Researcher: What is the target, and where does the binder sit on it?

Modeller: It is a bacterial protein of the YaeQ family. The site is mostly strands: N13 to I15, H20 to Q24, D151 to Q157 and E160 to S171, with loops at M17 and S165 to K168. It mixes greasy residues (I15, M17), aromatic ones (H20, Y22) and acids (D151, E160, D164).

Researcher: Here are the two starting sequences.
Target: MALSARICKAELNVIDMDRHYYQQHSLTLAQHPSETDERLMVRLLVFALQASESLTFTKGLSTDDEPDLWQKSLSDDIELWIELGLPSEKRLKKASGRSQQVIVYTYGSGSAEMWWKQMEAPLARFKNISVFHIDTETTEALSKLVQRNMDVQISLQDGEVTWDSGEKNLSFTPEKLR
Starting binder, a small helical protein: NESEDERIKEKEMQRMMKRMQEYLKEYKASKDPEERAELLKIIKFLLKGAAKRFGKNEEFKKFRKEILKELKQ

Predicted complex (target, then binder):
């Protein structure tokens, strides 16, 4: 059979009491055949954590010149560059020079820990890069919730995230590494 | 499990109600029409989100009635 993207739709209700951001988002997520359910749900989660009226998904899996998500100004300046996973130092150096702010969301267990041990020192010189880690228990739980049509409410207060997909509720706090 | 889910929902409900009370206090204190309009929009958005999750919870039902009454003043 030919491989094609799975289309997932999410109605995302963002209640971010830390940023005072309150918005409904109707999202279409194209899941490339090489993209795991875990990565798909991390994309959706990170969208919610950094939500704004201008945050968008990119074609990040297919190009070296684009992040996974970004926010651009009306003048096409990159205000926010978001990387998911374990990007190289070279990639992050480029992102830092092109963007006002860069955020990395790592996930996974041993490889993410090893990545951070390698990257902590060389990233120290970049003042506009923040790094977060989403624990494996959370990303594994999220991966089991993938559906073609999702209705999700996400609330944030004091760094604690509550994810409600109707049948399951998750509560966790992303770890800030930098 | 169902017990953990109920604890998460209760914690979330209490947090949302507390935040709505804080916004209501700001709304009542504000003299700026634009600020008042934005606070009202936020409170209504939070009430809608809370109702989807907690609409049958008796504590929330009482809270909703009171906050809507306060918004009329």
């Amino acid at each position: 059979m030919a491989l094609s993207a799975r289309i997932c739709k999410a109605e995302l209700n963002v209640i971010d009491m830390d940023r005072h951001y309150y918005q409904q988002h109707s999202l279409t997520l194209a899941q490339h055949p090489s993209e795991t359910d875990e990565r798909l749900m991390v994309r959706l989660l990170v969208f919610a954590l950094q939500a704004s009226e201008s945050l968008t998904f990119t074609k990040g899996l297919s190009t070296d010149d684009e992040p996974d998500l970004w926010q651009k100004s009306l003048s096409d300046d990159i205000e926010l560059w978001i990387e998911l996973g374990l990007p190289s130092e070279k990639r992050l150096k480029k992102a830092s020079g092109r963007s006002q702010q860069v955020i990395v969301y790592t996930y996974g267990s041993g490889s993410a820990e090893m990545w951070w041990k390698q990257m902590e020192a060389p990233l120290a010189r970049f003042k506009n890069i923040s790094v977060f880690h989403i624990d494996t228990e959370t990303t594994e739980a999220l991966s089991k919730l993938v559906q073609r049509n999702m209705d999700v409410q996400i609330s944030l207060q004091d760094g604690e995230v509550t994810w409600d997909s109707g049948e399951k509720n998750l509560s966790f706090t992303p770890e800030k590494l930098r | 499990n169902e017990s953990e889910d109920e604890r998460i929902k209760e914690k979330e409900m209490q947090r949302m109600m507390k935040r709505m009370q804080e916004y209501l206090k700001e709304y009542k204190a504000s003299k700026d029409p634009e600020e008042r309009a934005e606070l009202l929009k936020i409170i209504k958005f939070l009430l809608k989100g809370a109702a989807k999750r907690f609409g049958k919870n008796e504590e929330f039902k009482k809270f909703r009635k009171e906050i809507l009454k306060e918004l009329k003043q």

Modeller: Nobody has measured binding here; the structures and the outcomes alike are computed by a prediction model.

Researcher: The first mutation is R15→K, on the binder's helix 1. R15 lies against the target's Q157 and forms a salt bridge with its E160. Is the variant predicted to improve on the current lead, the starting design?

Modeller: No, a large step backward is predicted, so R15 stays. The model finds no settled placement for this variant, so its contacts can't be read. Lysine keeps the positive charge, so charge alone is probably not enough; arginine's broader head group can make more contacts at once.

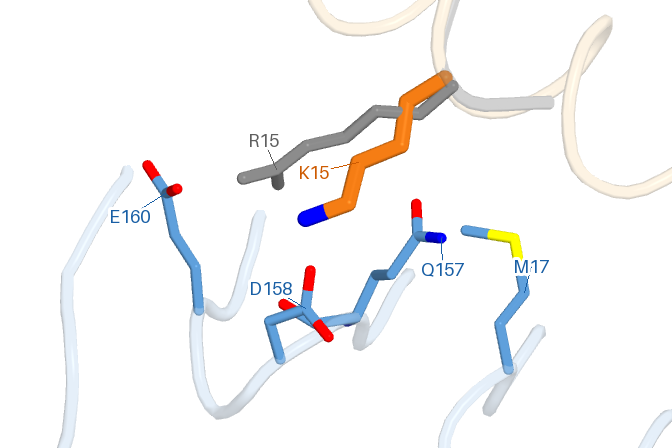
R15→K laid onto the earlier design's pose, near the target's M17, Q157, D158 and E160; old side chain gray, new one orange, target residues blue. Dashes in these pictures mark polar contacts in a single prediction; the discussion ignores those that don't recur across predictions.

Researcher: Next come R19→D, F45→M and R53→L together. On helix 1, R19 hydrogen-bonds to the backbone of the target's M17 and rests on that residue. On helix 2, F45 covers the target's N13, Y22 and Q23, while R53 pairs with its D164 and hydrogen-bonds to its N169. Is this a tighter or a looser binder?

Modeller: Much looser, by prediction, and the lead is unchanged. Again no reliable placement emerges. The set removes two positive charges and an aromatic ring from an interface that uses all three, which probably hurts, but the round can't say which loss matters most.

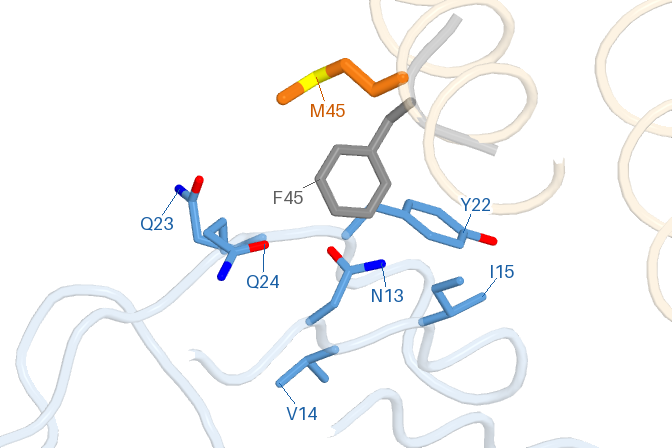
F45→M laid onto the earlier design's pose, near the target's N13, V14, I15, Y22, Q23 and Q24.

Researcher: Now R7→A with K9→A, both on helix 1. R7 has no steady contact with the target, and K9 only grazes its N169. How does the pair alter recognition?

Modeller: Recognition is predicted to improve, and both mutations are carried forward. A7 still has no steady contact and A9 still just grazes N169. The visible gain is elsewhere: the binder's R15 now also rests on the target's M17 and hydrogen-bonds to S155 and T162. Little was lost by trimming two idle side chains, but the contacts don't show why R15 gains, or which alanine helps.

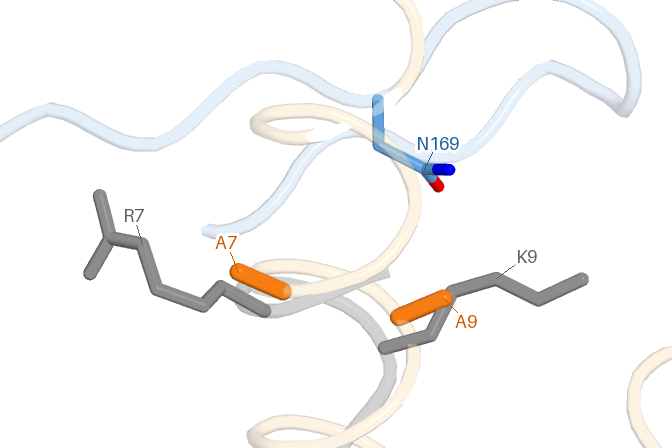
R7→A and K9→A, with the target's N169.

Researcher: On that new lead, D5→K and G49→Y. D5, early in helix 1, hydrogen-bonds to the backbone of the target's N169. G49, on helix 2, has only slight contact with N13 and Q153. Is an improvement predicted?

Modeller: No, a large step backward, and neither mutation is kept. K5 loses the bond to N169. Y49 does find the target's I15 and Q153, but the binder's I8 loses S171, and R15 loses M17 and its bond to S155. Perhaps the bulk of tyrosine disturbs the fit, though the lysine could equally be to blame.

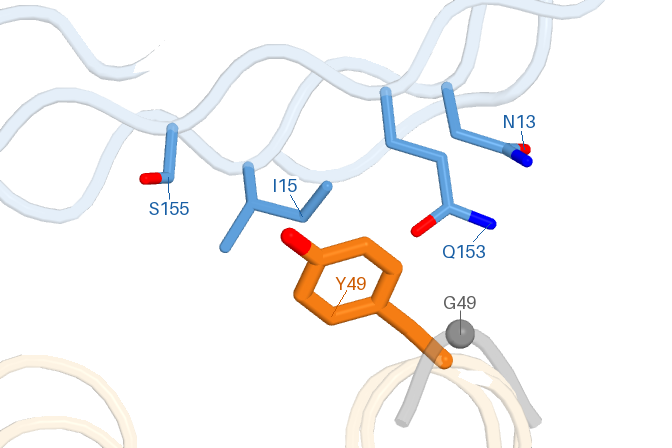
G49→Y, with the target's I15, Q153, N13 and S155.

Researcher: I42→R stands alone. I42, on helix 2, rests against the target's Y22. Does arginine make a tighter or a looser binder?

Modeller: Much tighter, by prediction, and R42 joins the lead. It lies against both H20 and Y22 of the target. A long, positively charged side chain can interact well with aromatic rings, which is the likely reason. Elsewhere, the binder's E12 gains a hydrogen bond to Q153 but sits close to D164, a like charge, and R15 lets go of M17.

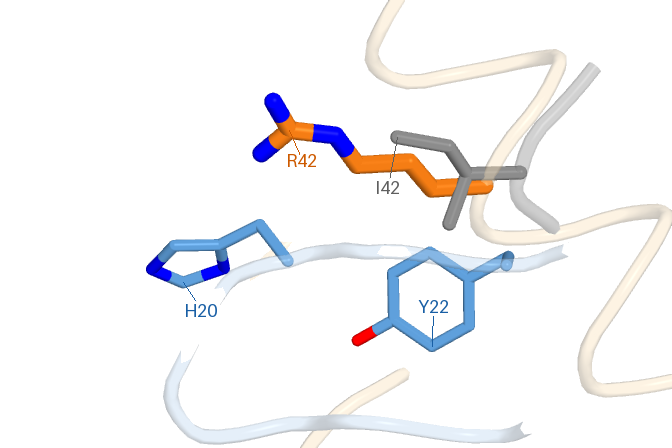
I42→R, with the target's H20 and Y22.

Researcher: Then D5→N, E12→Q and G49→A. D5 bonds to the target's N169 through both its backbone and its side chain. E12 hydrogen-bonds to Q153 and S155 and touches T162 and D164, with that like charge nearby. G49 still has only slight contact with N13 and Q153. How does the set alter recognition?

Modeller: Recognition is predicted to improve, and all three are carried forward. N5's side chain hydrogen-bonds to N169 and to the backbone of E167 and N169, and it rests on K168. Q12 bonds to S155 and T162, and A49's backbone bonds to Q153. R15 gives up several hydrogen bonds but keeps its salt bridge to E160. Swapping acids for neutral amides probably eases repulsion near the target's D164, though no single mutation can take the credit.

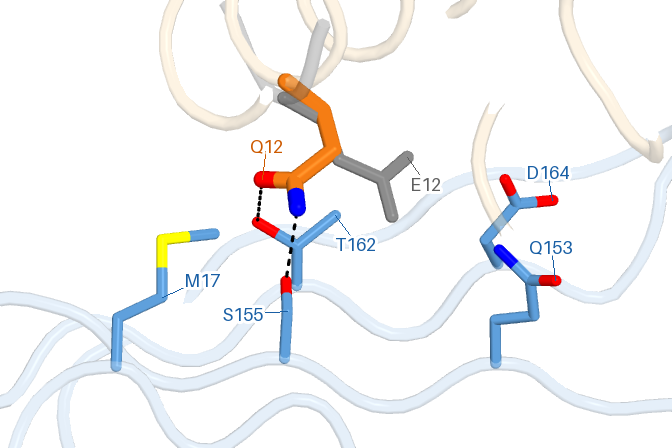
E12→Q, with the target's M17, Q153, S155, T162 and D164.

Researcher: On this lead, A9→P, L46→F and K52→R. A9 grazes the target's N169, L46 on helix 2 rests on Y22, and K52 forms a salt bridge with D151. Is an improvement predicted?

Modeller: No, a large step backward, and the lead stands. R52 keeps the salt bridge, F46 reaches I15 and M17 as well as Y22, and P9 touches N169. But N5 loses K168 and its side-chain bonds to the backbone of E167 and N169. Proline tends to disrupt a helix, which might explain that nearby loss, but the three changes can't be separated.

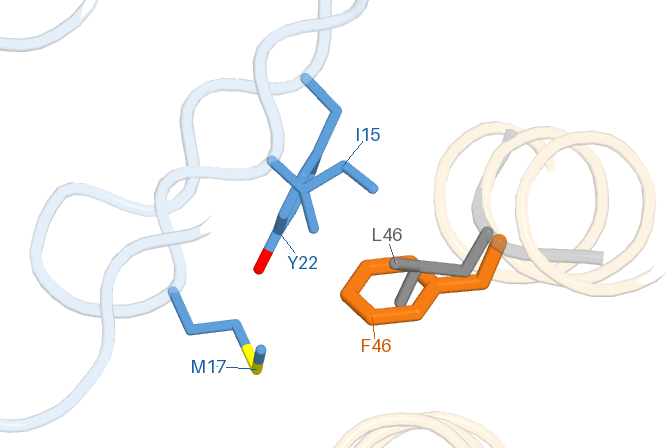
L46→F, with the target's I15, M17 and Y22.

Researcher: L46→K alone, replacing the leucine that rests on the target's Y22. Tighter or looser?

Modeller: Much looser, by prediction, so L46 stays. The model gives no dependable placement, and no new contacts can be described. The likely problem is a charged side chain where a greasy one was buried against the target.

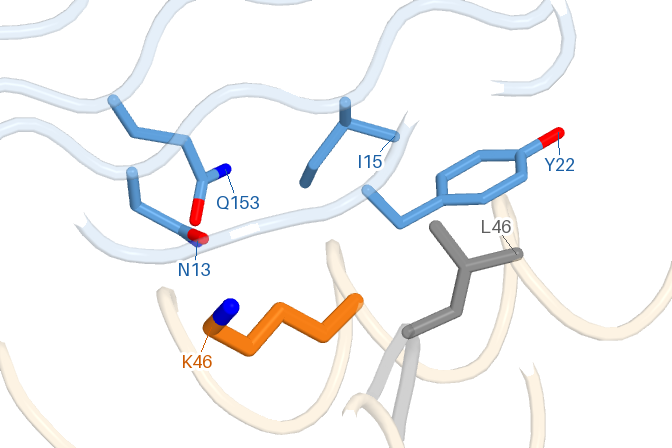
L46→K laid onto the earlier design's pose, near the target's N13, I15, Y22 and Q153.

Researcher: R42→Q, L46→F and R53→M come next. R42 lies on the target's H20 and Y22, and L46 on Y22. R53 forms salt bridges with D151 and D164, hydrogen-bonds to the backbone of both, and rests on Q153, D164 and G166. How does recognition change?

Modeller: It is predicted to worsen greatly, and nothing is kept. Q42 holds only Y22. F46 again spans I15, M17 and Y22. M53 still touches Q153 and D164 but has no charge to pair with the acids, a probable cost. F45 loses Q24, and A49 loses its backbone bond to Q153. The damage is shared among three mutations.

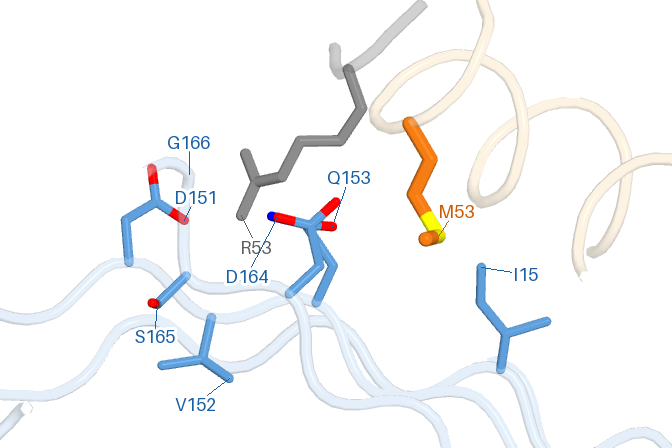
R53→M, with the target's D151, Q153, D164, G166, I15, V152 and S165.

Researcher: R42→G and R53→L start from the same two arginines and the same contacts. Is the double variant predicted to be an improvement?

Modeller: No, it is a large step backward, and both arginines stay. G42 has only slight contact with Y22, and L53 keeps Q153 and D164 but no salt bridge. The binder's N5 also loses K168 and its bond to the N169 side chain, and F45 loses Q24. Glycine has no side chain to cover the aromatic pair and leucine has no charge for the acids, so either could contribute.

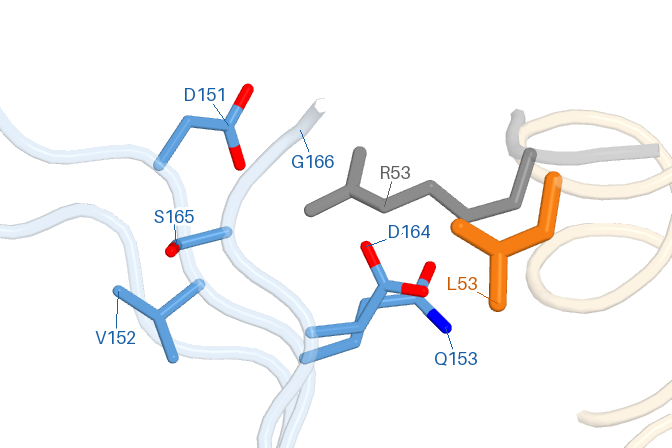
R53→L, with the target's D151, Q153, D164, G166, V152 and S165.

Researcher: R42→K, by itself, at the position facing the target's H20 and Y22. Is it a tighter or a looser binder?

Modeller: Neither; the predicted affinity is about the same, and the lead keeps R42. K42 rests on Y22 but no longer on H20. Since lysine shares arginine's length and positive charge, those features probably matter more here than the exact head group.

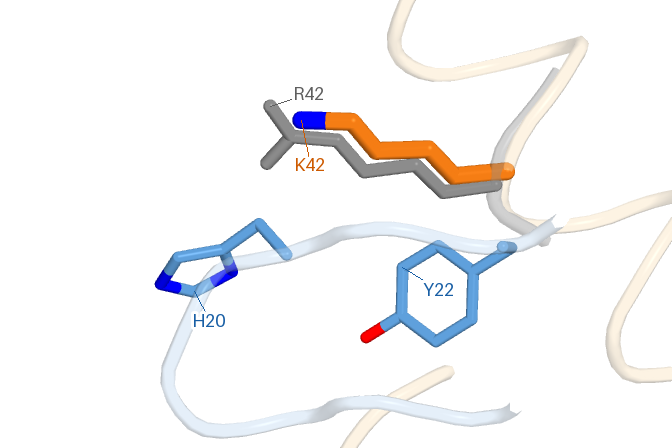
R42→K, with the target's H20 and Y22.

Researcher: R42→Q with R53→Y. R42 covers H20 and Y22; R53 has its paired acids, D151 and D164, and rests on Q153 and G166 too. How is recognition altered?

Modeller: It is predicted to worsen greatly, and the lead is unchanged. Q42 keeps Y22 alone. Y53 still rests on Q153, D164 and G166, yet both salt bridges are gone. N5 picks up extra contact with N169, while F45 loses N13 and Q24 and A49 loses its bond to Q153. Tyrosine fills the space without supplying the charge, a likely weakness, though Q42 may share the blame.

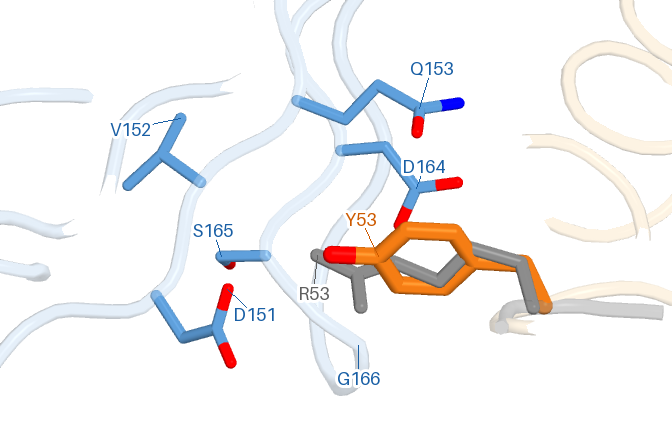
R53→Y, with the target's D151, Q153, D164, G166, V152 and S165.

Researcher: I8→K is a single mutation on helix 1. I8 nestles against the target's N169, L170 and S171. Is an improvement predicted?

Modeller: No, a large step backward, and I8 stays. K8 touches only N169. N5 loses its bond to the N169 side chain, Q12 its bond to T162, and F45 its contact with Q24. A charged side chain probably suits this greasy contact with L170 poorly.

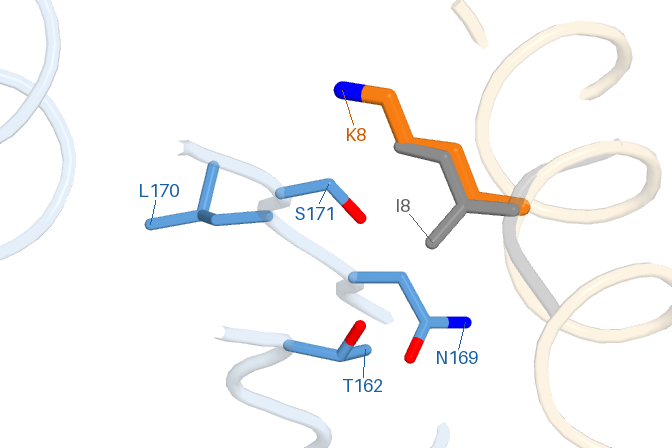
I8→K, with the target's N169, L170, S171 and T162.

Researcher: K11→Y, K52→H and R53→D together. K11 forms a salt bridge with the target's E160, K52 one with D151, and R53 pairs with D151 and D164. Tighter or looser?

Modeller: Much looser, by prediction, and none is carried forward. Y11 still rests on E160 and hydrogen-bonds to it, but H52 has no steady contact. D53 bonds to Q153 while sitting near D164, another negative charge. Several attractions to acids are lost and one repulsion is added, which fits the result without ranking the three.

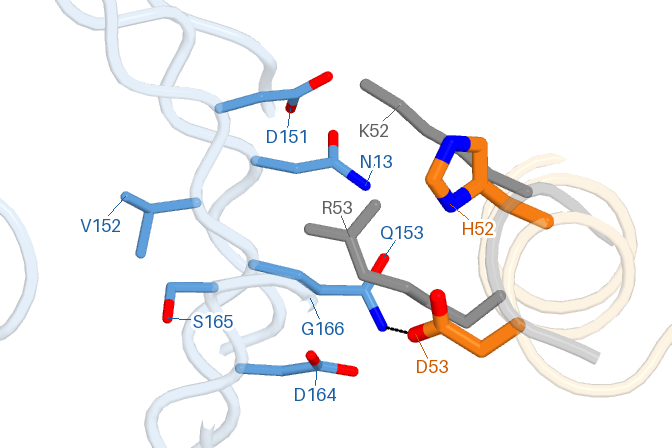
K52→H and R53→D, with the target's D151, Q153, D164, N13, V152, S165 and G166.

Researcher: A49→Y alone. A49's backbone hydrogen-bonds to the target's Q153. How does tyrosine change recognition?

Modeller: Recognition is predicted to worsen greatly, so A49 stays. Y49 gains a hydrogen bond to N13 and rests on N13 and I15, but the backbone bond to Q153 is lost. At the far end of the site, N5 loses K168 and its side-chain bonds to the backbone of E167 and N169. The likely cause is bulk: the new contacts seem to cost the fit elsewhere.

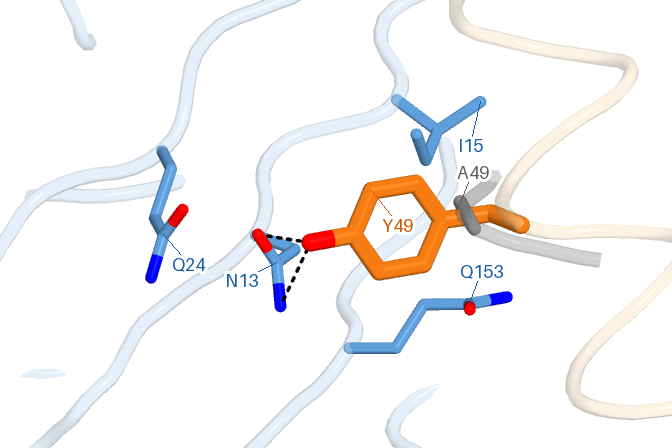
A49→Y, with the target's N13, I15, Q24 and Q153.

Researcher: Y23→F with R53→Q. Y23, on helix 1, rests on the target's H20 and Y22 and hydrogen-bonds to both. R53 holds D151 and D164. Is this predicted to be an improvement?

Modeller: No, a plain step backward, and the lead stands. F23 keeps the aromatic contacts but loses the hydrogen bonds, as it has no hydroxyl. Q53 touches D164 and bonds to N169, without either salt bridge. Both losses probably count, in unknown shares.

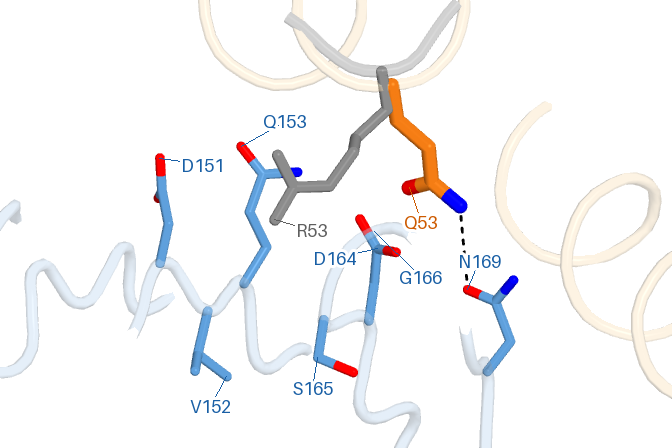
R53→Q, with the target's D151, D164, N169, V152, Q153, S165 and G166.

Researcher: L46→W alone, where leucine rests on the target's Y22. Tighter or looser?

Modeller: Looser, by prediction, plainly so, and L46 remains. W46 meets I15 instead of Y22. The binder's M16 gains I15 and M17, and N5 gains contact with N169, yet these don't compensate. Tryptophan is probably too large for this spot.

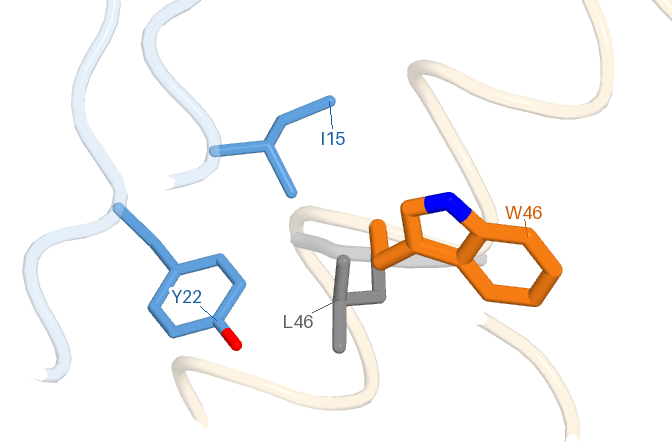
L46→W, with the target's I15 and Y22.

Researcher: Which design is the overall best, then?

Modeller: The one carrying R7→A, K9→A, I42→R, D5→N, E12→Q and G49→A, predicted to be far better than the start.
Best design: NESENEAIAEKQMQRMMKRMQEYLKEYKASKDPEERAELLKRIKFLLKAAAKRFGKNEEFKKFRKEILKELKQ

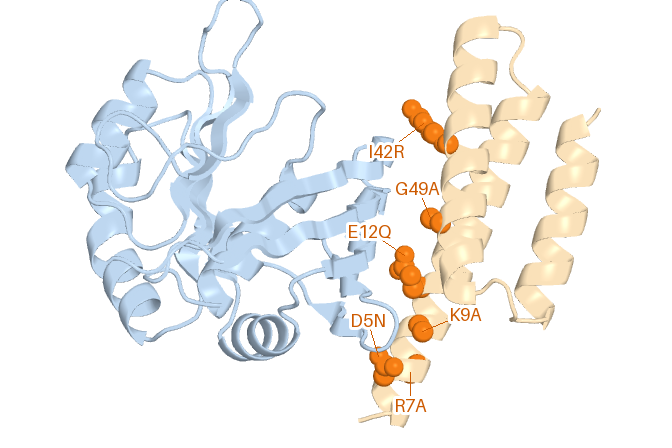
The whole final complex, target pale blue and binder pale orange, with the side chains that differ from the start as orange spheres.

Researcher: What does this target want from a binder?

Modeller: The predictions favor positive charge facing the acids. R15 opposite E160 is the firmest case, since even lysine fails there. R53, between D151 and D164, loses in every replacement tried, though always alongside other mutations. K11 and K52 look useful for the same reason, with less evidence.

Against H20 and Y22, position 42 wants a long, positive side chain: arginine and lysine are predicted to be about equal, and both well ahead of isoleucine. Y23 adds aromatic contact and hydrogen bonds, though its hydroxyl is never tested alone.

Positions 8 and 46 want greasy side chains of moderate size. Lysine fails at both, and tryptophan is worse than leucine at 46. F45 and R19 make sensible contacts, but are tested only within one losing set.

Position 49 wants to stay small: tyrosine alone is strongly disfavored, while alanine arrives in a winning set. Neutral amides at 5 and 12 arrive in that same set, so their separate value is unproven.

What to avoid, then, is charge in the greasy contacts, bulk at 49 and negative charge near D164. A new contact is also no guarantee: several losing variants gain some while losing others across the interface.